The surface this binder covers is mostly helical, with a greasy middle and charged side chains toward one end. It belongs to an anti-sigma factor antagonist from an unclassified Amycolatopsis, and the sequence shown may be one domain of that protein.

Target: MDQSPSWTAVGRDALLSYRTAHPEPGVAVVGIRGEMDLATAPLMADELAAVRRTGPERLVVDLGGVAFLSSAGIGALLKLDVECGRDGVDLALIPSEPVRRVLTLAGLTECFTIIEPPSEEADRRRLA

Starting design, a 90-residue minibinder: GTKRIDIEIYVSKNKVLIEIKAGGSSLFLLITLKKDDATVKIFSDDDNPLSADDVSVKYDAGENKLTLTIRGNEFEVDLDRSSYKFKIEQ

Folding the sequences together gives this model.
């Protein structure tokens, strides 16, 4: 049987899509790409809540493909964070540059556990 | 029919998120609780008919309660509960 992961569209215009993976026991990863705005963010929040309710020990939301994050998008992430904290789920975010900028401007970076994408540090250490 | 405002409140640790739904969009209040005080951040998309001037929150650390005011309507939120839903019909 062919098992190819595919992206699931959120909303009518496919401006946002996501993919869920379970790379190891107790860990769920939701990759999101596109725009989290007024139209897509509430729907994405429902999907994130569904993953949270499966009871992982750790939930990673990979926002590396997210080009735009509105207030509704921030709200979706904050709702997930509060509910994960209540349920004992260890939430971490991987931000894109636009997402990091929005969270920084809103003063919300410290509200989340932020995991960095691969960095130039690995290249610098090789040169040393 | 009737214009309405739905309020959902999510509580965990030292954070409270209040989502105020009006006109098909949301205004959010994030309350970060401190010893005897609270820090409030307010944000929304431009579509929401409510503004920051329409809402306020007051924290009572001694009773672990918030008082939320929306256009003159007061709601008491007991932070020992995990969530709330309220409705204002106009």
């Amino acid at each position: 049987m062919d098992q190819s992961p595919s992206w699931t569209a959120v909303g009518r215009d496919a401006l946002l899509s996501y993919r869920t993976a379970h790379p190891e026991p107790g860990v769920a990863v939701v990759g999101i790409r596109g725009e989290m705005d007024l139209a897509t963010a509430p729907l994405m929040a429902d999907e994130l809540a569904a993953v949270r309710r499966t009871g992982p020990e750790r939930l990673v939301v990979d926002l590396g493909g997210v080009a735009f994050l509105s207030s509704a998008g921030i709200g979706a992430l904050l709702k997930l964070d509060v509910e994960c904290g209540r349920d004992g789920v260890d939430l971490a975010l991987i931000p894109s540059e636009p997402v990091r900028r929005v969270l920084t401007l809103a003063g919300l970076t410290e509200c989340f556990t932020i995991i960095e994408p691969p960095s130039e540090e690995a290249d610098r250490r090789r040169l040393a | 029919g009737t214009k309405r405002i739905d309020i959902e409140i999510y509580v965990s640790k030292n954070k409270v998120l209040i989502e105020i739904k009006a006109g098909g969009s949301s205004l959010f209040l994030l309350i970060t609780l401190k010893k005897d005080d609270a820090t409030v951040k307010i944000f929304s998309d431009d579509d929401n008919p409510l503004s920051a001037d329409d809402v306020s929150v007051k924290y009572d650390a001694g009773e672990n309660k918030l008082t939320l005011t929306i256009r003159g309507n007061e709601f008491e939120v007991d932070l020992d509960r995990s969530s709330y839903k309220f409705k204002i019909e106009q």

At the start, the binder lays its strands across the target's helical stretch from Ser71 to Arg86. The binder's Leu17, Leu30 and Phe43 gather around the target's Leu78, while its Tyr10, Ser12 and Lys15 face the charged end. All structures and verdicts on binding here come from computation, with no experiment behind them. Each mutant is a variant of the binder, built on and compared with the baseline, the best design up to that point.

What happens when the binder's Phe28 is changed to Asn?

Result: The mutation is predicted to be harmful. Phe28, on the third strand, lies against the target's Gly75, and the mutant cannot be placed with confidence. Glycine has no side chain and leaves room on a helix for a ring, a space that small, polar Asn probably fills poorly.

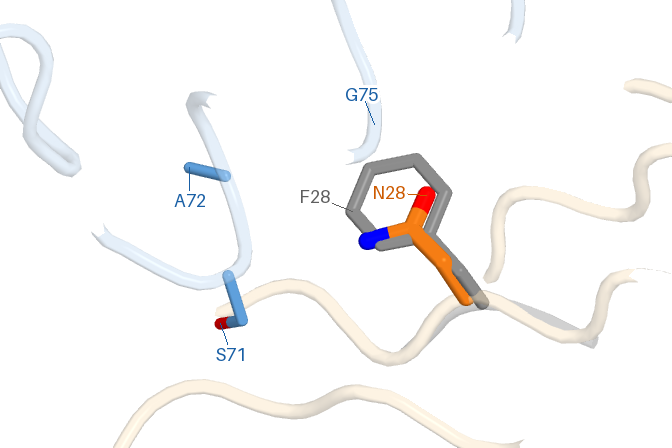
Phe28 to Asn near the target's Ser71, Ala72 and Gly75, with the old side chain gray, the new one orange and target residues blue. Only one of the repeated predictions is pictured each time, with dashes for its possible hydrogen bonds; some don't hold up in repeat predictions, and the text doesn't count them.

How does the binder fare with Lys15 to Arg and Phe28 to Leu?

Result: Together they are predicted to be harmful. Lys15, on the second strand, forms a salt bridge with the target's Asp81 and a hydrogen bond to the backbone of its Cys111. Arg keeps the charge with a broader tip, and Leu stays greasy over the target's Gly75 without a ring. No reliable pose emerges, and either mutation could be responsible.

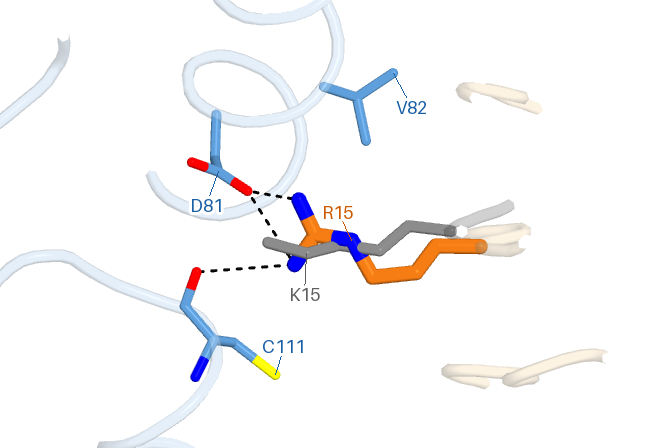
Lys15 to Arg, with the target's Asp81, Val82 and Cys111.

What follows from Glu8 to Pro combined with Lys41 to Met?

Result: This pair is predicted to be very harmful. The binder's Glu8 has no steady partner, and its Lys41 only grazes the target's Ala106, Gly107 and Leu108, so the old contacts explain little and the new pose is uncertain. Proline lacks a backbone NH and may disrupt the first strand, although its effect is not isolated.

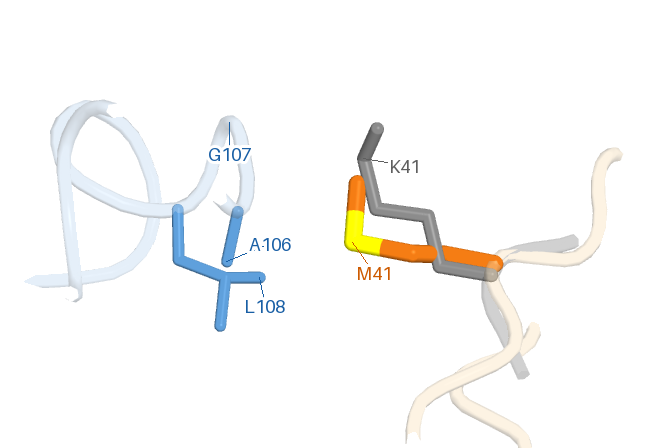
Lys41 to Met, with the target's Ala106, Gly107 and Leu108.

And if the binder's Glu8 goes to Arg, alone?

Result: The charge reversal is predicted to be harmful, leaving no dependable pose. Glu8 has no lasting contact to lose, but the target's Lys79 is nearby and might repel another positive charge.

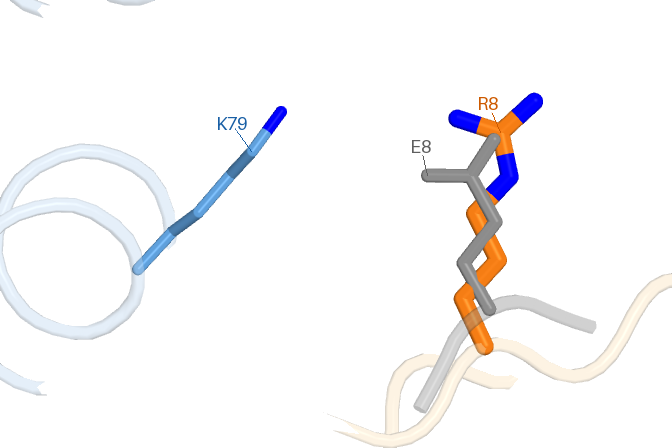
Glu8 to Arg, with the target's Lys79.

What does Phe43 to Glu do on the binder's fourth strand?

Result: It is predicted to be severely harmful. Phe43 rests on the target's Ser71, Ile74 and Leu78, whereas the mutant finds no convincing position. A carboxylate pressed against this largely hydrophobic patch would probably give up water without gaining a compensating charge.

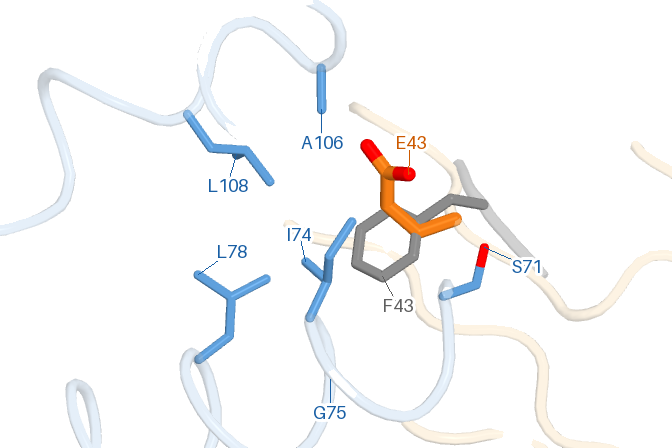
Phe43 to Glu laid onto the earlier design's pose, with the target's Ser71, Ile74, Gly75, Leu78, Ala106 and Leu108.

How about Val11 to Lys together with Phe43 to Leu?

Result: The combination is predicted to be harmless, about level with the baseline, which stays. With either side chain, binder position 11 only brushes the target's Val82 and Arg86. Leu43 gives up the ring's contacts with the target's Ser71, Ile74 and Leu78 and meets Leu108 instead, suggesting that another hydrophobic residue can serve in this setting.

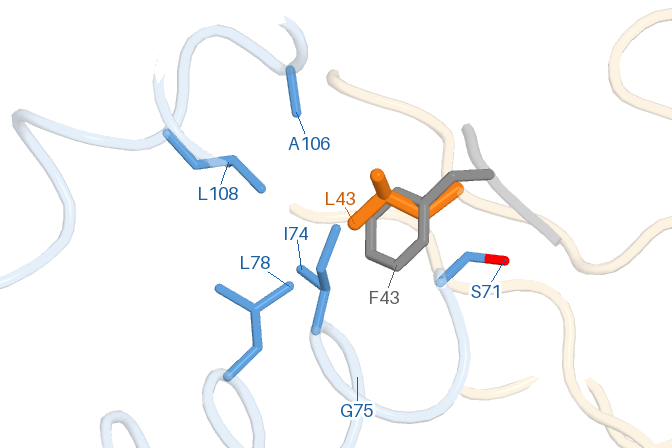
Phe43 to Leu, with the target's Ser71, Ile74, Gly75, Leu78, Ala106 and Leu108.

What comes of changing the binder's Lys41 to Phe?

Result: This mutation is also predicted to be harmless, and it is not kept. Where Lys41 skims the surface from the fourth strand, the ring settles against the target's Ala106 and Leu108, and the binder's Asp45 now reaches the target's Ser71. Extra contact does not necessarily make a better design.

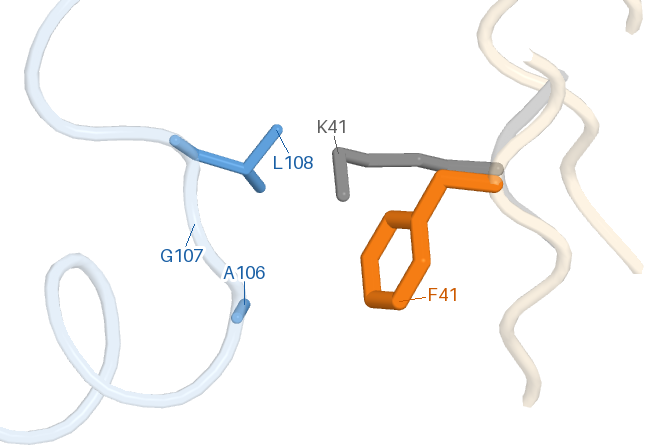
Lys41 to Phe, with the target's Ala106, Gly107 and Leu108.

What is the effect of Ser12 to Gln on the binder's first strand?

Result: A harmful effect is predicted. Ser12 sits against the target's Val82 and Arg86, and the mutant's placement is unreliable. Both side chains are polar, so the likelier difficulty is fitting the longer Gln into a close approach.

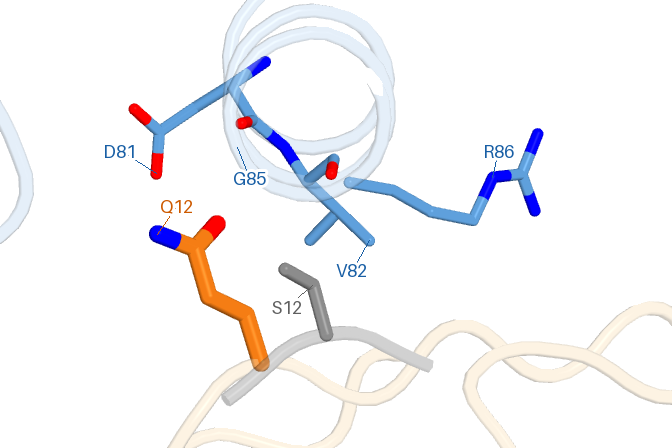
Ser12 to Gln, with the target's Asp81, Val82, Gly85 and Arg86.

What if the binder's Phe43 is changed to His?

Result: His is predicted to be harmful, and its pose is in doubt. It retains an aromatic ring, but one that is smaller and more polar, and probably a poorer partner for the target's Ile74 and Leu78.

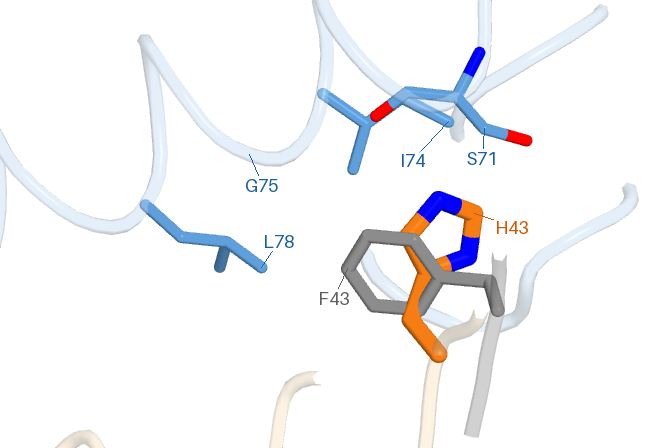
Phe43 to His, with the target's Ser71, Ile74, Gly75 and Leu78.

And Phe43 to Ser?

Result: This one is predicted to be very harmful, again without a trustworthy pose. Ser would leave much of the target's Ile74 and Leu78 uncovered. Alongside Glu, His and Leu, it suggests that binder position 43 needs hydrophobic bulk.

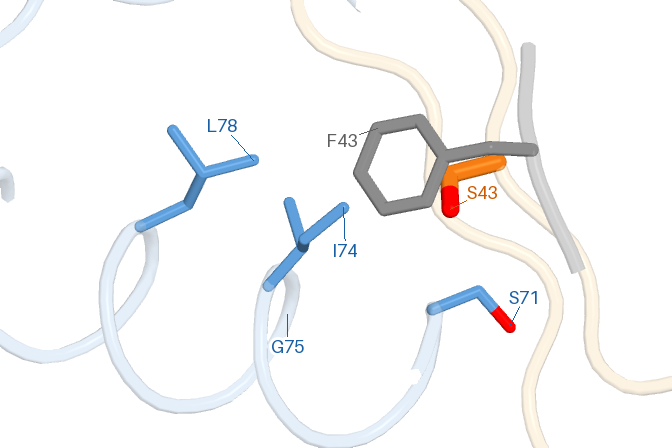
Phe43 to Ser, with the target's Ser71, Ile74, Gly75 and Leu78.

How does Tyr10 to Asp play out on the binder's first strand?

Result: The swap is predicted to be harmless, and the baseline stands. Tyr10 hydrogen-bonds to the target's Lys79 and lies across Lys79, Val82 and Glu83. Asp loses all this and brings a negative charge close to Glu83. However, the binder's Glu8 gains a salt bridge to the target's Lys79, and its Phe28 reaches the target's Ala72, so gains and losses may cancel.

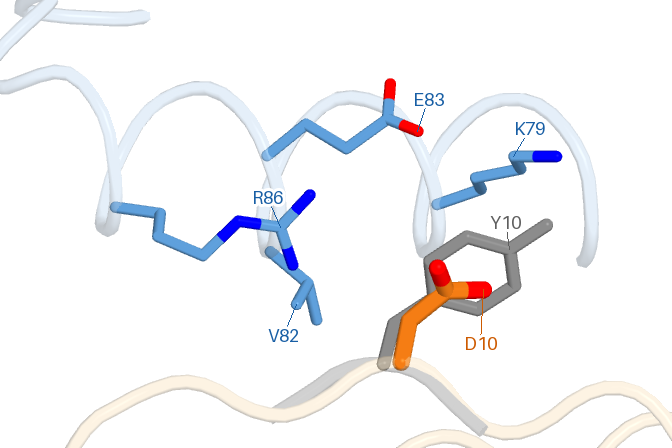
Tyr10 to Asp, with the target's Lys79, Val82, Glu83 and Arg86.

What about Tyr10 to Thr?

Result: Thr is predicted to be helpful, and this mutant becomes the baseline. Thr10 lets go of the target's Lys79 but keeps contact with Val82 and Glu83. The binder's Glu8 again pairs with Lys79, and its Lys15 adds contact with the target's Val82. Removing the ring seems to make way for the salt bridge, while neutral Thr avoids the repulsion Asp would bring.

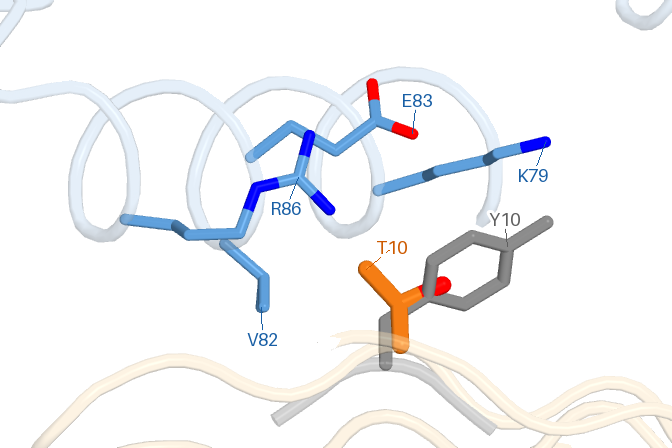
Tyr10 to Thr, with the target's Lys79, Val82, Glu83 and Arg86.

With Thr10 in place, what do Leu30 to Val and Lys41 to Glu do?

Result: They are predicted to be highly harmful as a pair. In this baseline, the binder's Leu30 reaches from the third strand to the target's Leu78 and Cys111, and its Lys41 donates a hydrogen bond to the backbone of the target's Gly107. Val is shorter, and Glu cannot donate that bond. Either could matter, and there is no credible pose to tell them apart.

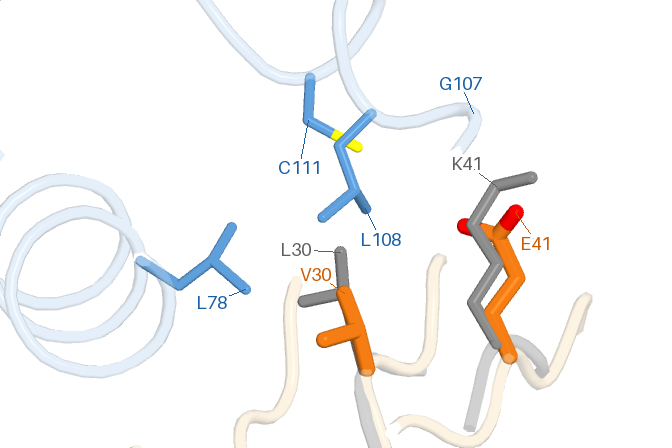
Leu30 to Val and Lys41 to Glu laid onto the earlier design's pose, with the target's Leu78, Gly107, Leu108 and Cys111.

What happens with Lys41 to Leu plus Asp45 to Arg?

Result: The predicted outcome is very harmful. Leu41 trades the hydrogen bond to the target's Gly107 for contact with Leu108. In the following binder loop, Asp45 hydrogen-bonds to the target's Ser71, which Arg hardly reaches. The binder also loses Ser44's backbone bond to Ser71 and Leu30's contact with the target's Leu78. Since Phe is tolerated at position 41 in the starting design, Arg45 is a suspect, though an unproven one.

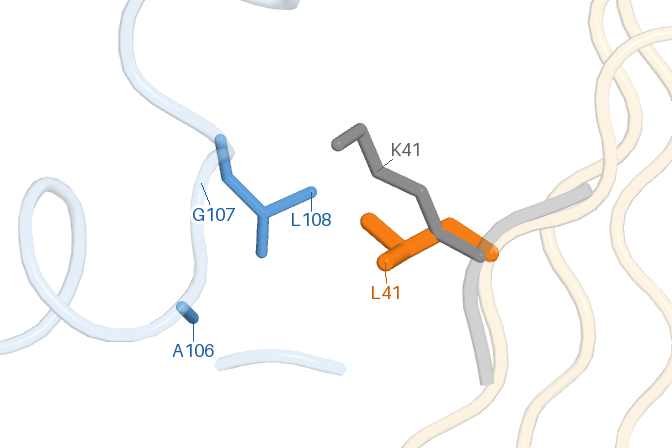
Lys41 to Leu, with the target's Ala106, Gly107 and Leu108.

How does the binder respond to Asp45 to Glu?

Result: Even this conservative mutation is predicted to be harmful. Glu45 touches the target's Ser71 but no longer hydrogen-bonds to it. Once more, the binder's Ser44 loses its bond to Ser71 and its Leu30 leaves the target's Leu78. The charge is unchanged, so the extra length probably shifts how the binder sits.

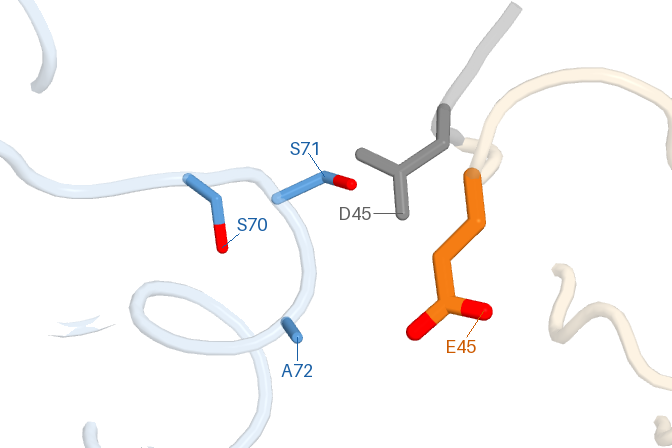
Asp45 to Glu, with the target's Ser70, Ser71 and Ala72.

What do Val11 to Phe and Phe43 to Leu give?

Result: This mutant is predicted to be harmful. The binder's position 11 remains on the fringe of the target's Val82 and Arg86, while Leu43 only grazes Ile74 and misses Leu78. The binder's Leu30 and Ser82 also part from the target's Leu78 and Arg86, respectively. Both the baseline and the accompanying mutation differ from the earlier Leu43 mutant, so the cause stays open.

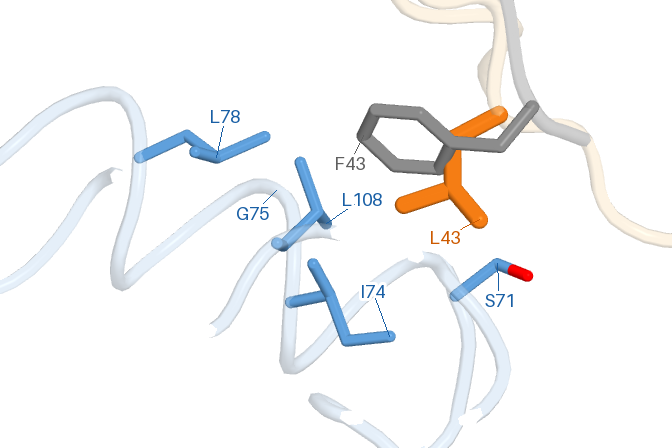
Phe43 to Leu, with the target's Ser71, Ile74, Gly75, Leu78 and Leu108.

What is the outcome of Lys13 to Pro with Ser26 to Pro?

Result: The two are predicted to be very helpful, and both enter the baseline. Neither original loop residue has a steady contact, and the prolines touch only lightly, Pro13 at the target's Gly85 and Arg86 and Pro26 at its Leu38. Elsewhere, the binder's Phe43 and Asp45 close on the target's Ser71, with Asp45 adding a hydrogen bond to its backbone. Proline restricts backbone motion, so stiffer loops may hold the strands in a suitable shape, but neither mutation can take the credit alone.

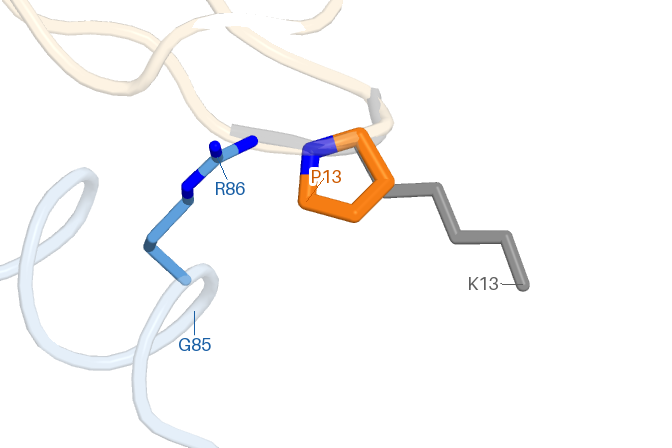
Lys13 to Pro, with the target's Gly85 and Arg86.

What does Ser82 to Pro do in another binder loop?

Result: It is predicted to be helpful and is carried forward. Like Ser, Pro82 rests against the target's Arg86, but its backbone now forms a hydrogen bond with that residue as well. The binder's Phe43 also gains contact with the target's Leu108. The ring may fix the backbone carbonyl where it can accept the bond.

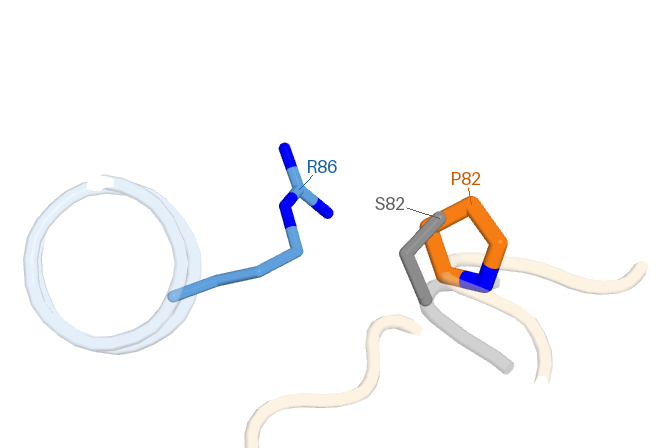
Ser82 to Pro, with the target's Arg86.

The best design overall carries Tyr10 to Thr, Lys13 to Pro, Ser26 to Pro and Ser82 to Pro. It is predicted to be far better than the start, with a confidently modelled interface.

Final design: GTKRIDIEITVSPNKVLIEIKAGGSPLFLLITLKKDDATVKIFSDDDNPLSADDVSVKYDAGENKLTLTIRGNEFEVDLDRPSYKFKIEQ

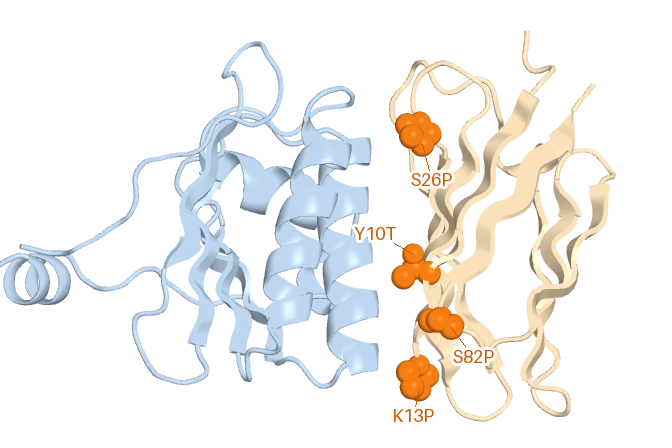
The whole final complex, with the target pale blue, the binder pale orange and side chains that differ from the start as orange spheres.

In the middle of this surface, the predictions favor hydrophobic cover. The binder's Leu17, Leu30 and Phe43 surround the target's Leu78, with Phe43 extending to Ile74 and Leu108, while the binder's Phe28 lies over the target's Ser71, Ala72 and Gly75.

Around the rim, they favor polar side chains of fitting length. The binder's Glu8 pairs with the target's Lys79, Lys15 with Asp81 and the Cys111 backbone, and Ser44 and short Asp45 with Ser71. The binder's Lys41 bonds to the target's Gly107 backbone, though that position appears more forgiving. Facing the target's Val82, small neutral residues such as the binder's Thr10 and Ser12 do well, as do loop prolines at binder positions 13 and 26 together and at 82.

The predictions disfavor polar or charged replacements for the binder's Phe28 and Phe43, longer side chains at its positions 12 and 45, and a positive charge at its position 8, beside the target's Lys79.